The target is odorant-binding protein isoform X3 from the rabbit, Oryctolagus cuniculus.

Target sequence: MVMKMTVTKALLLALTVGVACADVDPAQLSGPWRTSAMASDNLEMILEGGPLRMLFREMECNEECNALNVFFYVKKNEVCTPHRVVAQKNADGIYTTDFEGQTSFQFQELDPVRQIVFLSNMASDGTTSRLSFLVDTCPP

Starting minibinder: QSYVDISKLSEDEIKALIEQLAGLFKKMGVEDEETAEDQIKIMKFFMAFAANKKYAKKYSEEDLKEILMEYGGLSEEEANELLKKYKVIIANN

Predicted structure:
């Protein structure tokens, strides 16, 4: 009985996390977010001046969250350049947009105030890069 | 108390989570199975780092290796290989 209750509780938690991996609740995506860490298999994308050294600031779903407005800065030579992209959610639940080539991304919730952004980029020359961003919500 | 620390999930629960995340990476066009596995290791590091690590001013590669081994569960060889392949930056230092 105790093991059954533990497995049921853990299954519900895993399903919640698994749903967050595959289909994050729209109410949790909208709002302020800040990049606290990033990693990439393509060093040049995230070093100083890299086009994917993204400092997230805000995300906003439309009502159905099938389009996501993403606001971020890219820092070059001590200057933060603002960017706003609109990403469409495809049939697989992946957000896609044209930014520095073809960019796809999705979210994994860690807790109510922290998420990971998983991002794949294909540049116009066919070079692919994989990025991960740890983002924290910023209290208003 | 309703919050459940992901680091306290059972091995089977963590495996199920990792498999679902690997499926997500495949939908995002991650063609190299080794790359998908590496991304899962980085995500596990971020999860452990976010839950446990106190902020520091700067992180060296040796600091990152220690975090991967202590919190990410990687052997030294695995951590060295991952950091040889991936650059990790902590933005809030």

All structures and binding effects described here come from computational prediction, not measurement.

## Variant 1

The starting binder is the first reference. What does Gln20Glu do in its first helix, where the glutamine only grazes target Gly18?

Result: The mutation is predicted to be neutral. The binder repositions, and Glu20 brushes target Thr8 and Leu11. Neither residue appears to contribute much.

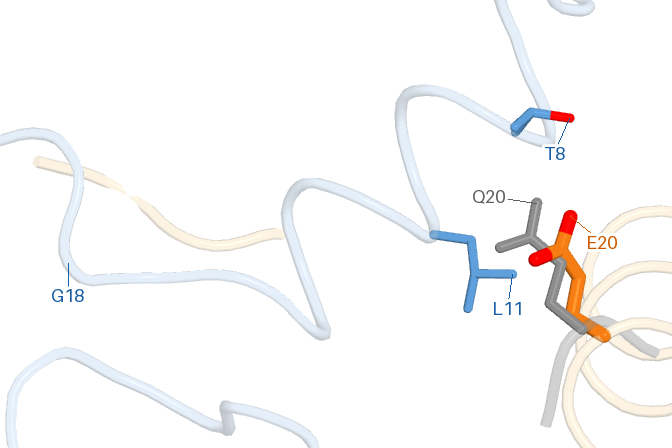
Gln20Glu near target Thr8, Leu11 and Gly18, with the old side chain gray, the new one orange and target residues blue. Dashes in these pictures mark polar contacts in a single prediction; some don't hold up in repeat predictions, and the text doesn't count them.

## Variant 2

Binder loop residue Asn92 lightly touches target Thr35. Does Asn92Asp make a difference?

Result: It is predicted to be harmless. Asp92 only skims target Lys75, probably too loosely for the opposite charges to matter.

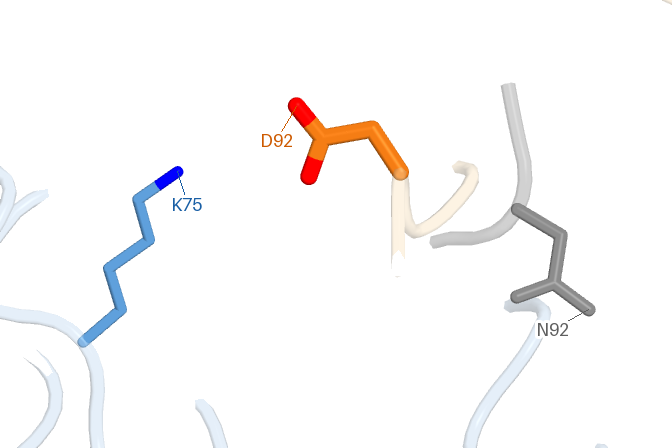
Asn92Asp beside target Lys75.

## Variant 3

Gln39, in the binder's second helix, meets target Arg130 and hydrogen-bonds to Ser132, while Lys85, in its fourth, grazes target Ser40 and Asp41. How does Gln39Ala/Lys85Leu fare?

Result: The pair is predicted to weaken binding greatly, and no reliable complex emerges. Alanine cannot make the glutamine's hydrogen bond, a plausible cause, but neither mutation is tested alone.

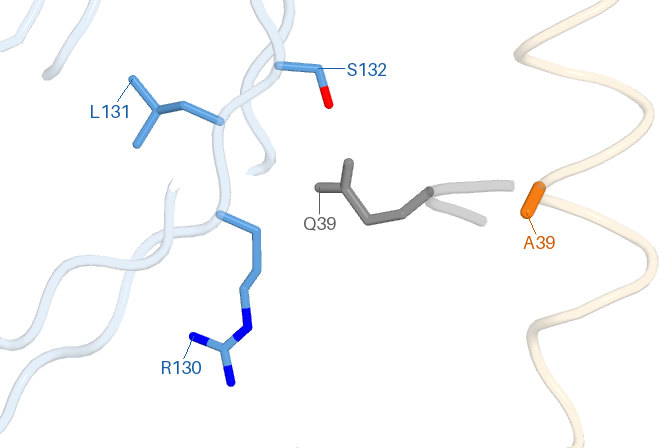
Gln39Ala with target Arg130, Leu131 and Ser132.

## Variant 4

In the binder, first-helix Leu24 rests against target Gln106, and loop residue Ala91 shares a backbone hydrogen bond with target Ser36. What follows from Leu24Glu/Ala91Leu?

Result: Predicted binding is essentially unchanged. Leu91 keeps the backbone bond and adds target Thr35 and Met38. The binder shifts, with Glu24 meeting target Cys21 and binder Met28 leaving target Ile94 and Phe105. Gains and losses may cancel.

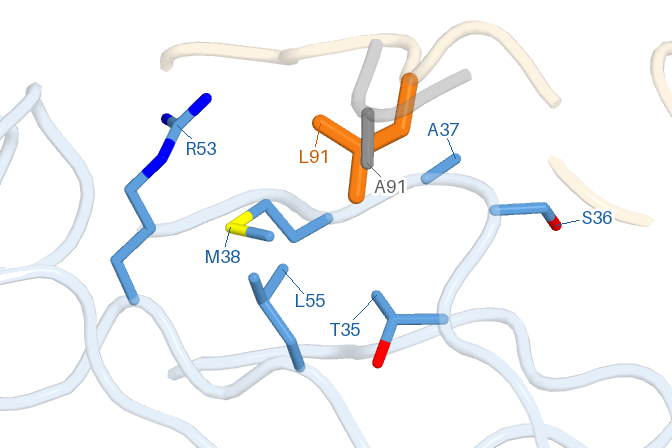
Ala91Leu among target Thr35, Ser36, Met38 and their neighbors.

## Variant 5

Lys27, in the binder's first helix, lies against target Asp92 and Ile94, and Val30, in the following loop, against target Arg130. What is the effect of Lys27Met/Val30Thr?

Result: The predicted effect is negative. Neither new residue keeps a stable contact, and binder Met28 loses target Phe118. Removing a positive charge near the aspartate could be responsible, as could making position 30 polar.

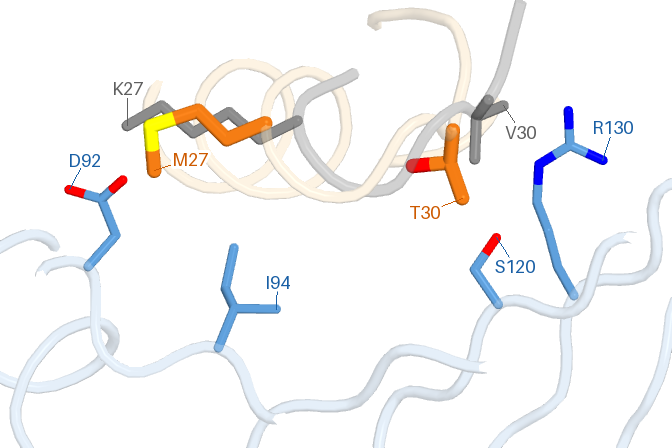
Lys27Met/Val30Thr with target Asp92, Ile94, Ser120 and Arg130.

## Variant 6

Leu17, in the binder's first helix, contacts target Val17. What happens with Leu17Glu?

Result: This is predicted to diminish binding. The binder moves and Glu17 ends up against target Leu15, a nonpolar neighbor that probably suits a carboxylate poorly.

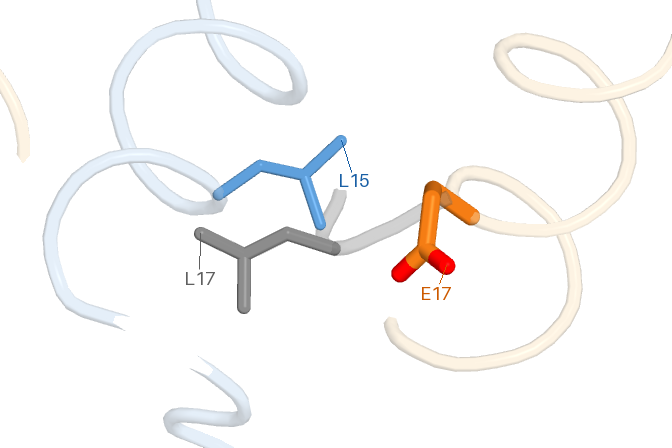
Leu17Glu beside target Leu15.

## Variant 7

Met28, also in the binder's first helix, nestles among target Ile94, Phe105, Phe118 and Leu119. How does Met28Tyr compare?

Result: Tyrosine is predicted to be deleterious. It leaves that hydrophobic patch and merely brushes target Val19, while the displaced binder loses the hydrogen bond from its Gln39 to target Ser132. A rigid ring probably cannot fit where flexible methionine does.

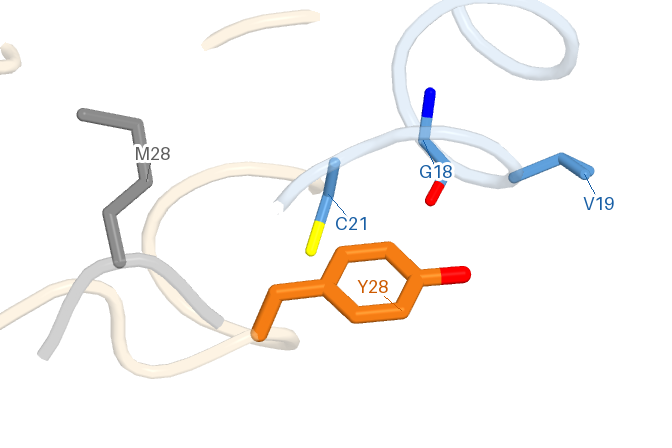
Met28Tyr near target Gly18, Val19 and Cys21.

## Variant 8

Binder loop residue Tyr3 leans on target Asp111 and Pro112, and Val88, in the binder's strand, grazes target Met38 and Ala39. What does Tyr3Arg/Val88Pro do?

Result: Together they are predicted to be harmful. Arg3 finds no lasting partner. Pro88 retains the light contacts, but neighboring Lys87 loses its backbone hydrogen bond to target Ser40. Proline may distort the strand, though the arginine could share the blame.

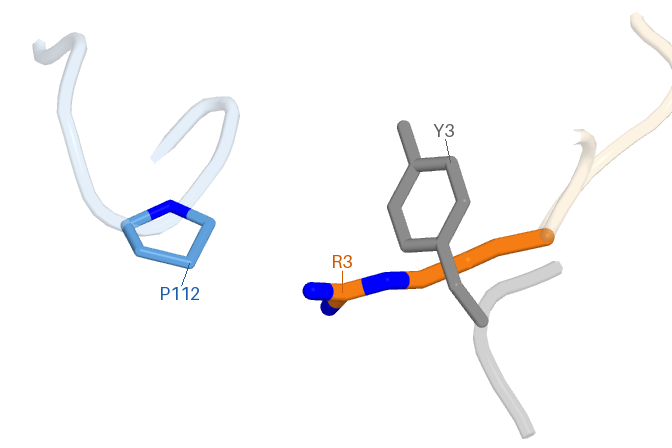
Tyr3Arg near target Pro112.

## Variant 9

Met43, in the binder's second helix, covers target Ile116 and Phe118, while its loop residue Tyr86 lies against target Ser40 and Asp41. What comes of Met43Ala/Tyr86Ser?

Result: The predicted effect is strongly negative, and the binder cannot be placed with confidence. Both side chains shrink, presumably giving up buried surface, but their shares cannot be separated.

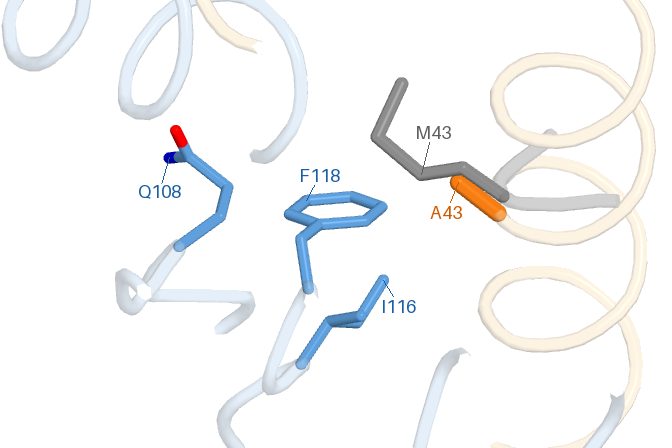
Met43Ala with target Gln108, Ile116 and Phe118.

## Variant 10

Binder Gln20 skims target Gly18, and binder Val88 skims target Met38 and Ala39. How does Gln20Glu/Val88Ile perform?

Result: This variant is predicted to strengthen binding and becomes the reference. Glu20 holds no consistent contact, and Ile88 touches the same residues as valine. Because Gln20Glu alone changes little, the strand-favoring isoleucine is the likelier contributor, though the contacts do not show why.

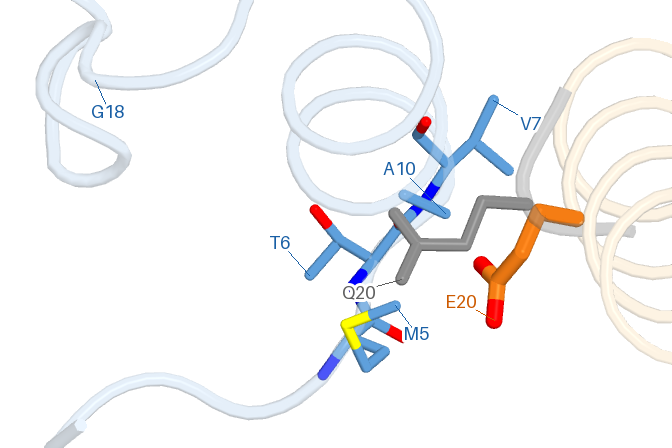
Gln20Glu with target Met5, Thr6, Val7, Ala10 and Gly18.

## Variant 11

In the new reference, binder Tyr3 touches and hydrogen-bonds to target Asp111. What does Tyr3Leu change?

Result: Leucine is predicted to be beneficial and is carried forward. It gives up the hydrogen bond but lies along target Glu109, Leu110, Asp111 and Pro112, and binder Leu24 gains target Phe118. A broader nonpolar fit may outweigh the lost bond.

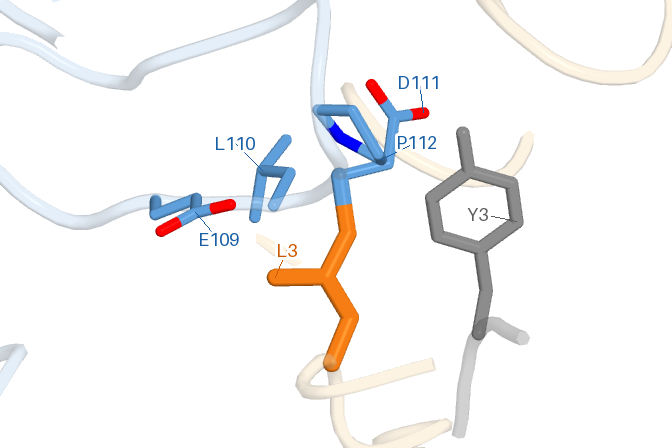
Tyr3Leu along target Glu109, Leu110, Asp111 and Pro112.

## Variant 12

In the binder's second helix, Ile42 contacts target Ala39, and Phe49 contacts target Leu134. What is the outcome of Ile42Leu/Phe49Leu?

Result: The pair is predicted to weaken binding. Leu42 still reaches target Ala39, but Leu49 only grazes target Ala37 and Leu134, and binder Phe46 loses target Phe133. The smaller residue at 49 may leave a gap, although its effect is not isolated.

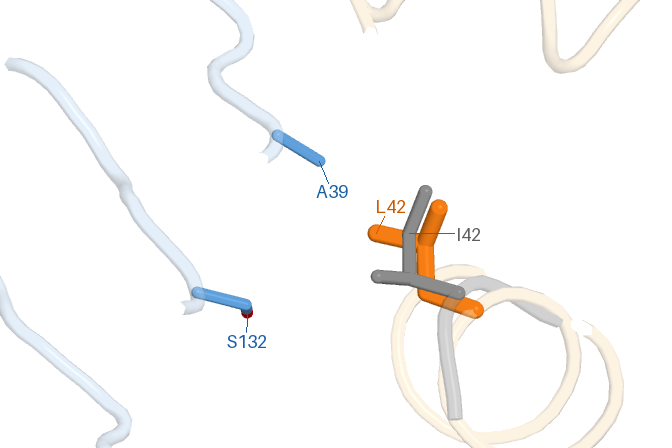
Ile42Leu with target Ala39 and Ser132.

## Variant 13

Binder Leu24 now sits against target Gln106 and Phe118. What does Leu24Lys bring?

Result: It is predicted to be very harmful. Lys24 hydrogen-bonds to the backbone of target Cys21 and stays by Gln106, but both it and binder Leu21 lose target Phe118. Disrupted hydrophobic packing is a likely cause. Charge alone may not explain it, since variant 4 tolerates glutamate here, albeit with a second mutation and an earlier reference.

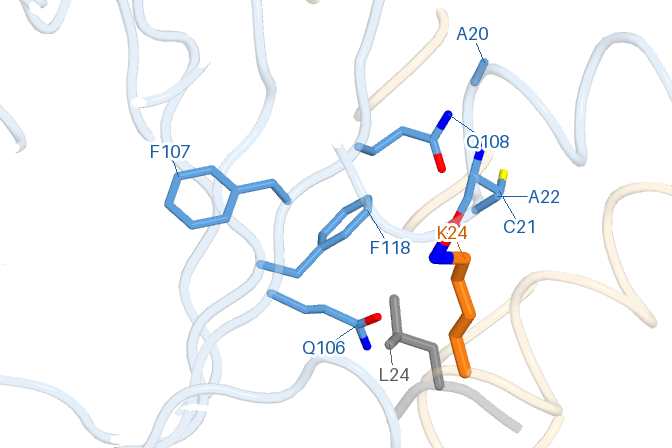
Leu24Lys among target Cys21, Gln106, Phe118 and nearby residues.

## Variant 14

Lys87, in the binder's strand, pairs its backbone with target Ser40 and touches target Leu43 and Ile46. How does Lys87Leu fare?

Result: Predicted binding diminishes sharply. Leu87 preserves those interactions and adds target Leu47, so the local contacts do not explain the drop. Farther away, binder Phe25 loses its contact with target Arg130, and binder Thr35 its hydrogen bond to it.

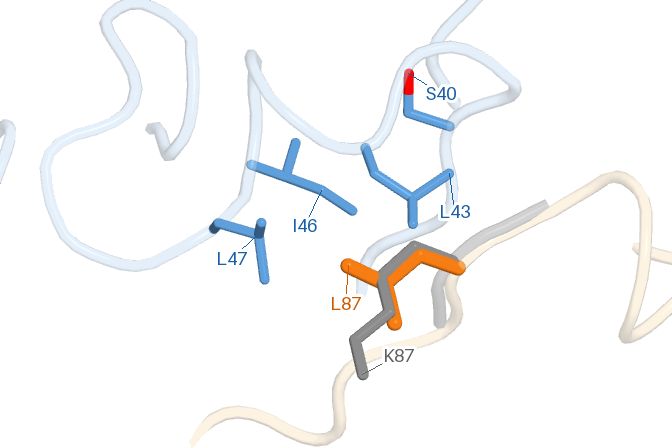
Lys87Leu with target Ser40, Leu43, Ile46 and Leu47.

## Variant 15

Asp32, in the loop between the binder's first two helices, forms a salt bridge with target Arg130. What happens with Asp32Trp?

Result: The swap is predicted to be highly deleterious. Trp32 lies against the arginine but cannot balance its charge, and binder Phe25 loses that same partner. The broken salt bridge and added bulk probably both count.

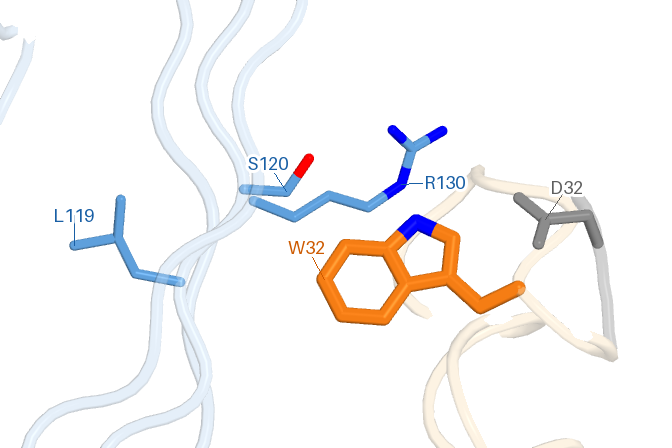
Asp32Trp with target Leu119, Ser120 and Arg130.

## Variant 16

In the current reference, binder Glu20 contacts target Val17 and Cys21, and binder loop residue Lys53 sits near the like-charged target Arg114. What does Glu20Asp/Lys53Gln do?

Result: The combination is predicted to boost binding and becomes the reference. Neither new residue keeps a regular contact, but the binder resettles, bringing its Phe49 to target Ala37 and its Ile89 to target Leu47. Relief of charge repulsion is plausible, though Glu20Asp may also contribute.

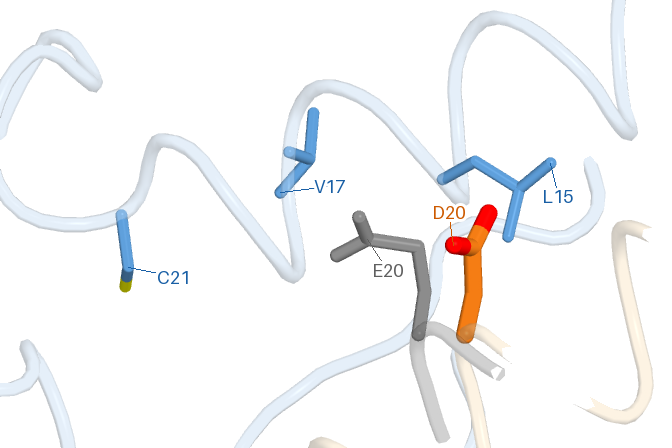
Glu20Asp near target Leu15, Val17 and Cys21.

## Variant 17

Ala51, in the binder's second helix, has no persistent partner on the target. Does Ala51Arg matter?

Result: The predicted effect is negative. Arg51 has no partner either, yet the binder shifts, losing hydrogen bonds from its Met28 backbone to target Ser120 and from its Thr35 to target Arg130. The effect seems indirect, and its cause is unclear.

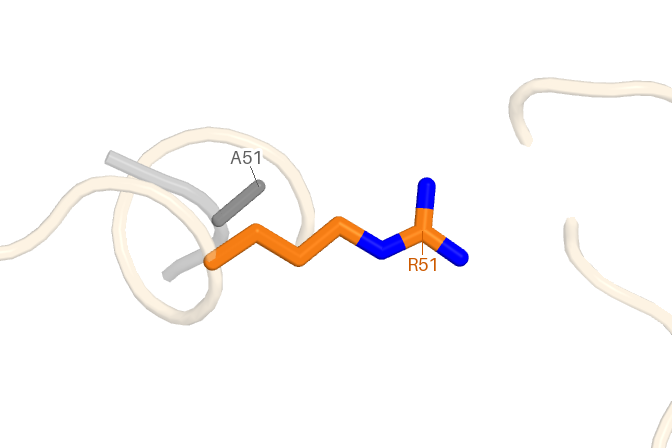
Ala51Arg, with no target residue near enough to draw.

## Variant 18

Binder Met43 covers target Ile116 and Phe118, while binder Lys87 pairs with target Ser40 and touches Leu43 and Ile46. What is the effect of Met43Ala/Lys87Leu?

Result: The pair is predicted to weaken binding greatly. The binder moves, Ala43 retains only target Phe118, and Leu87 again adds target Leu47. Lys87Leu is very costly alone in variant 14, so the alanine's share is uncertain.

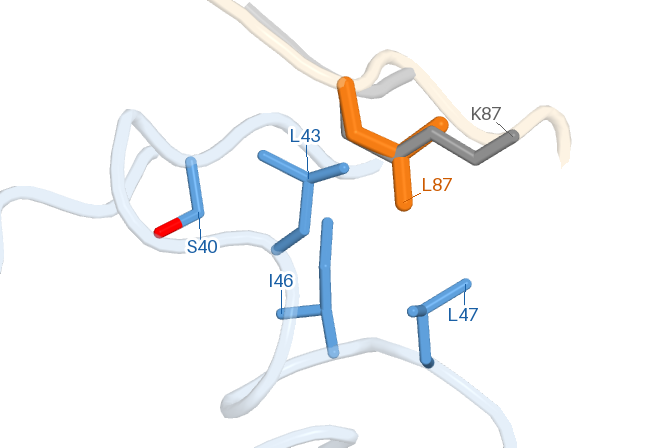
Lys87Leu beside target Ser40, Leu43, Ile46 and Leu47.

## The final design

Variant 16 is the best overall, carrying Tyr3Leu/Gln20Asp/Lys53Gln/Val88Ile relative to the start. It is predicted to bind far better than the starting binder, through a confidently modelled interface.

Final sequence: QSLVDISKLSEDEIKALIEDLAGLFKKMGVEDEETAEDQIKIMKFFMAFAANQKYAKKYSEEDLKEILMEYGGLSEEEANELLKKYKIIIANN

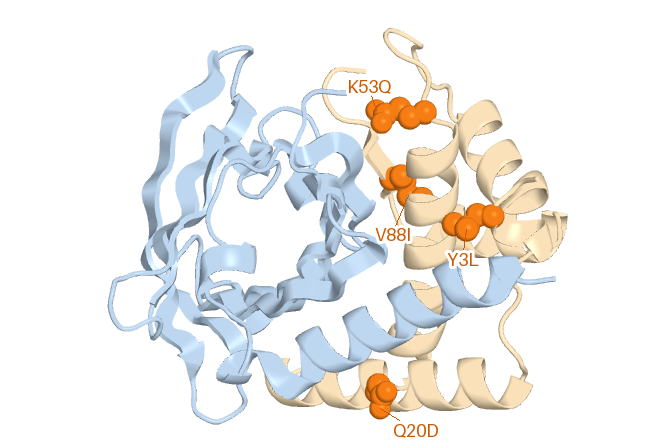
The final complex, with the target pale blue, the binder pale orange and side chains that differ from the start as orange spheres.

## What does this target want from a binder?

The predictions favor hydrophobic helix faces laid across the target's strands. Binder Leu21, Leu24, Phe25, Met28 and Met43 gather around target Phe118, while binder Phe46 and Phe49 cover target Ala37 and Leu134. Position 28 does better with flexible methionine than with tyrosine, and position 24 with leucine than with lysine.

They also favor a strand-like edge, with the backbones of binder Lys87, Ile89 and Ala91 bonded to target Ser40, Met38 and Ser36. The best design has isoleucine at 88 and keeps lysine at 87, where leucine is costly despite its extra contact.

Around this core, the predictions support polar partners: binder Asp32 and Thr35 for target Arg130, binder Gln39 for target Ser132, and binder Lys27 near target Asp92. At the margins they favor leucine at binder position 3 and, tentatively, an uncharged residue at 53, near target Arg114.

They disfavor glutamate at binder position 17, tryptophan at 32 and arginine at 51. Proline in the strand and smaller side chains at 39, 43, 49 or 86 also look risky, though that evidence comes only from paired mutations.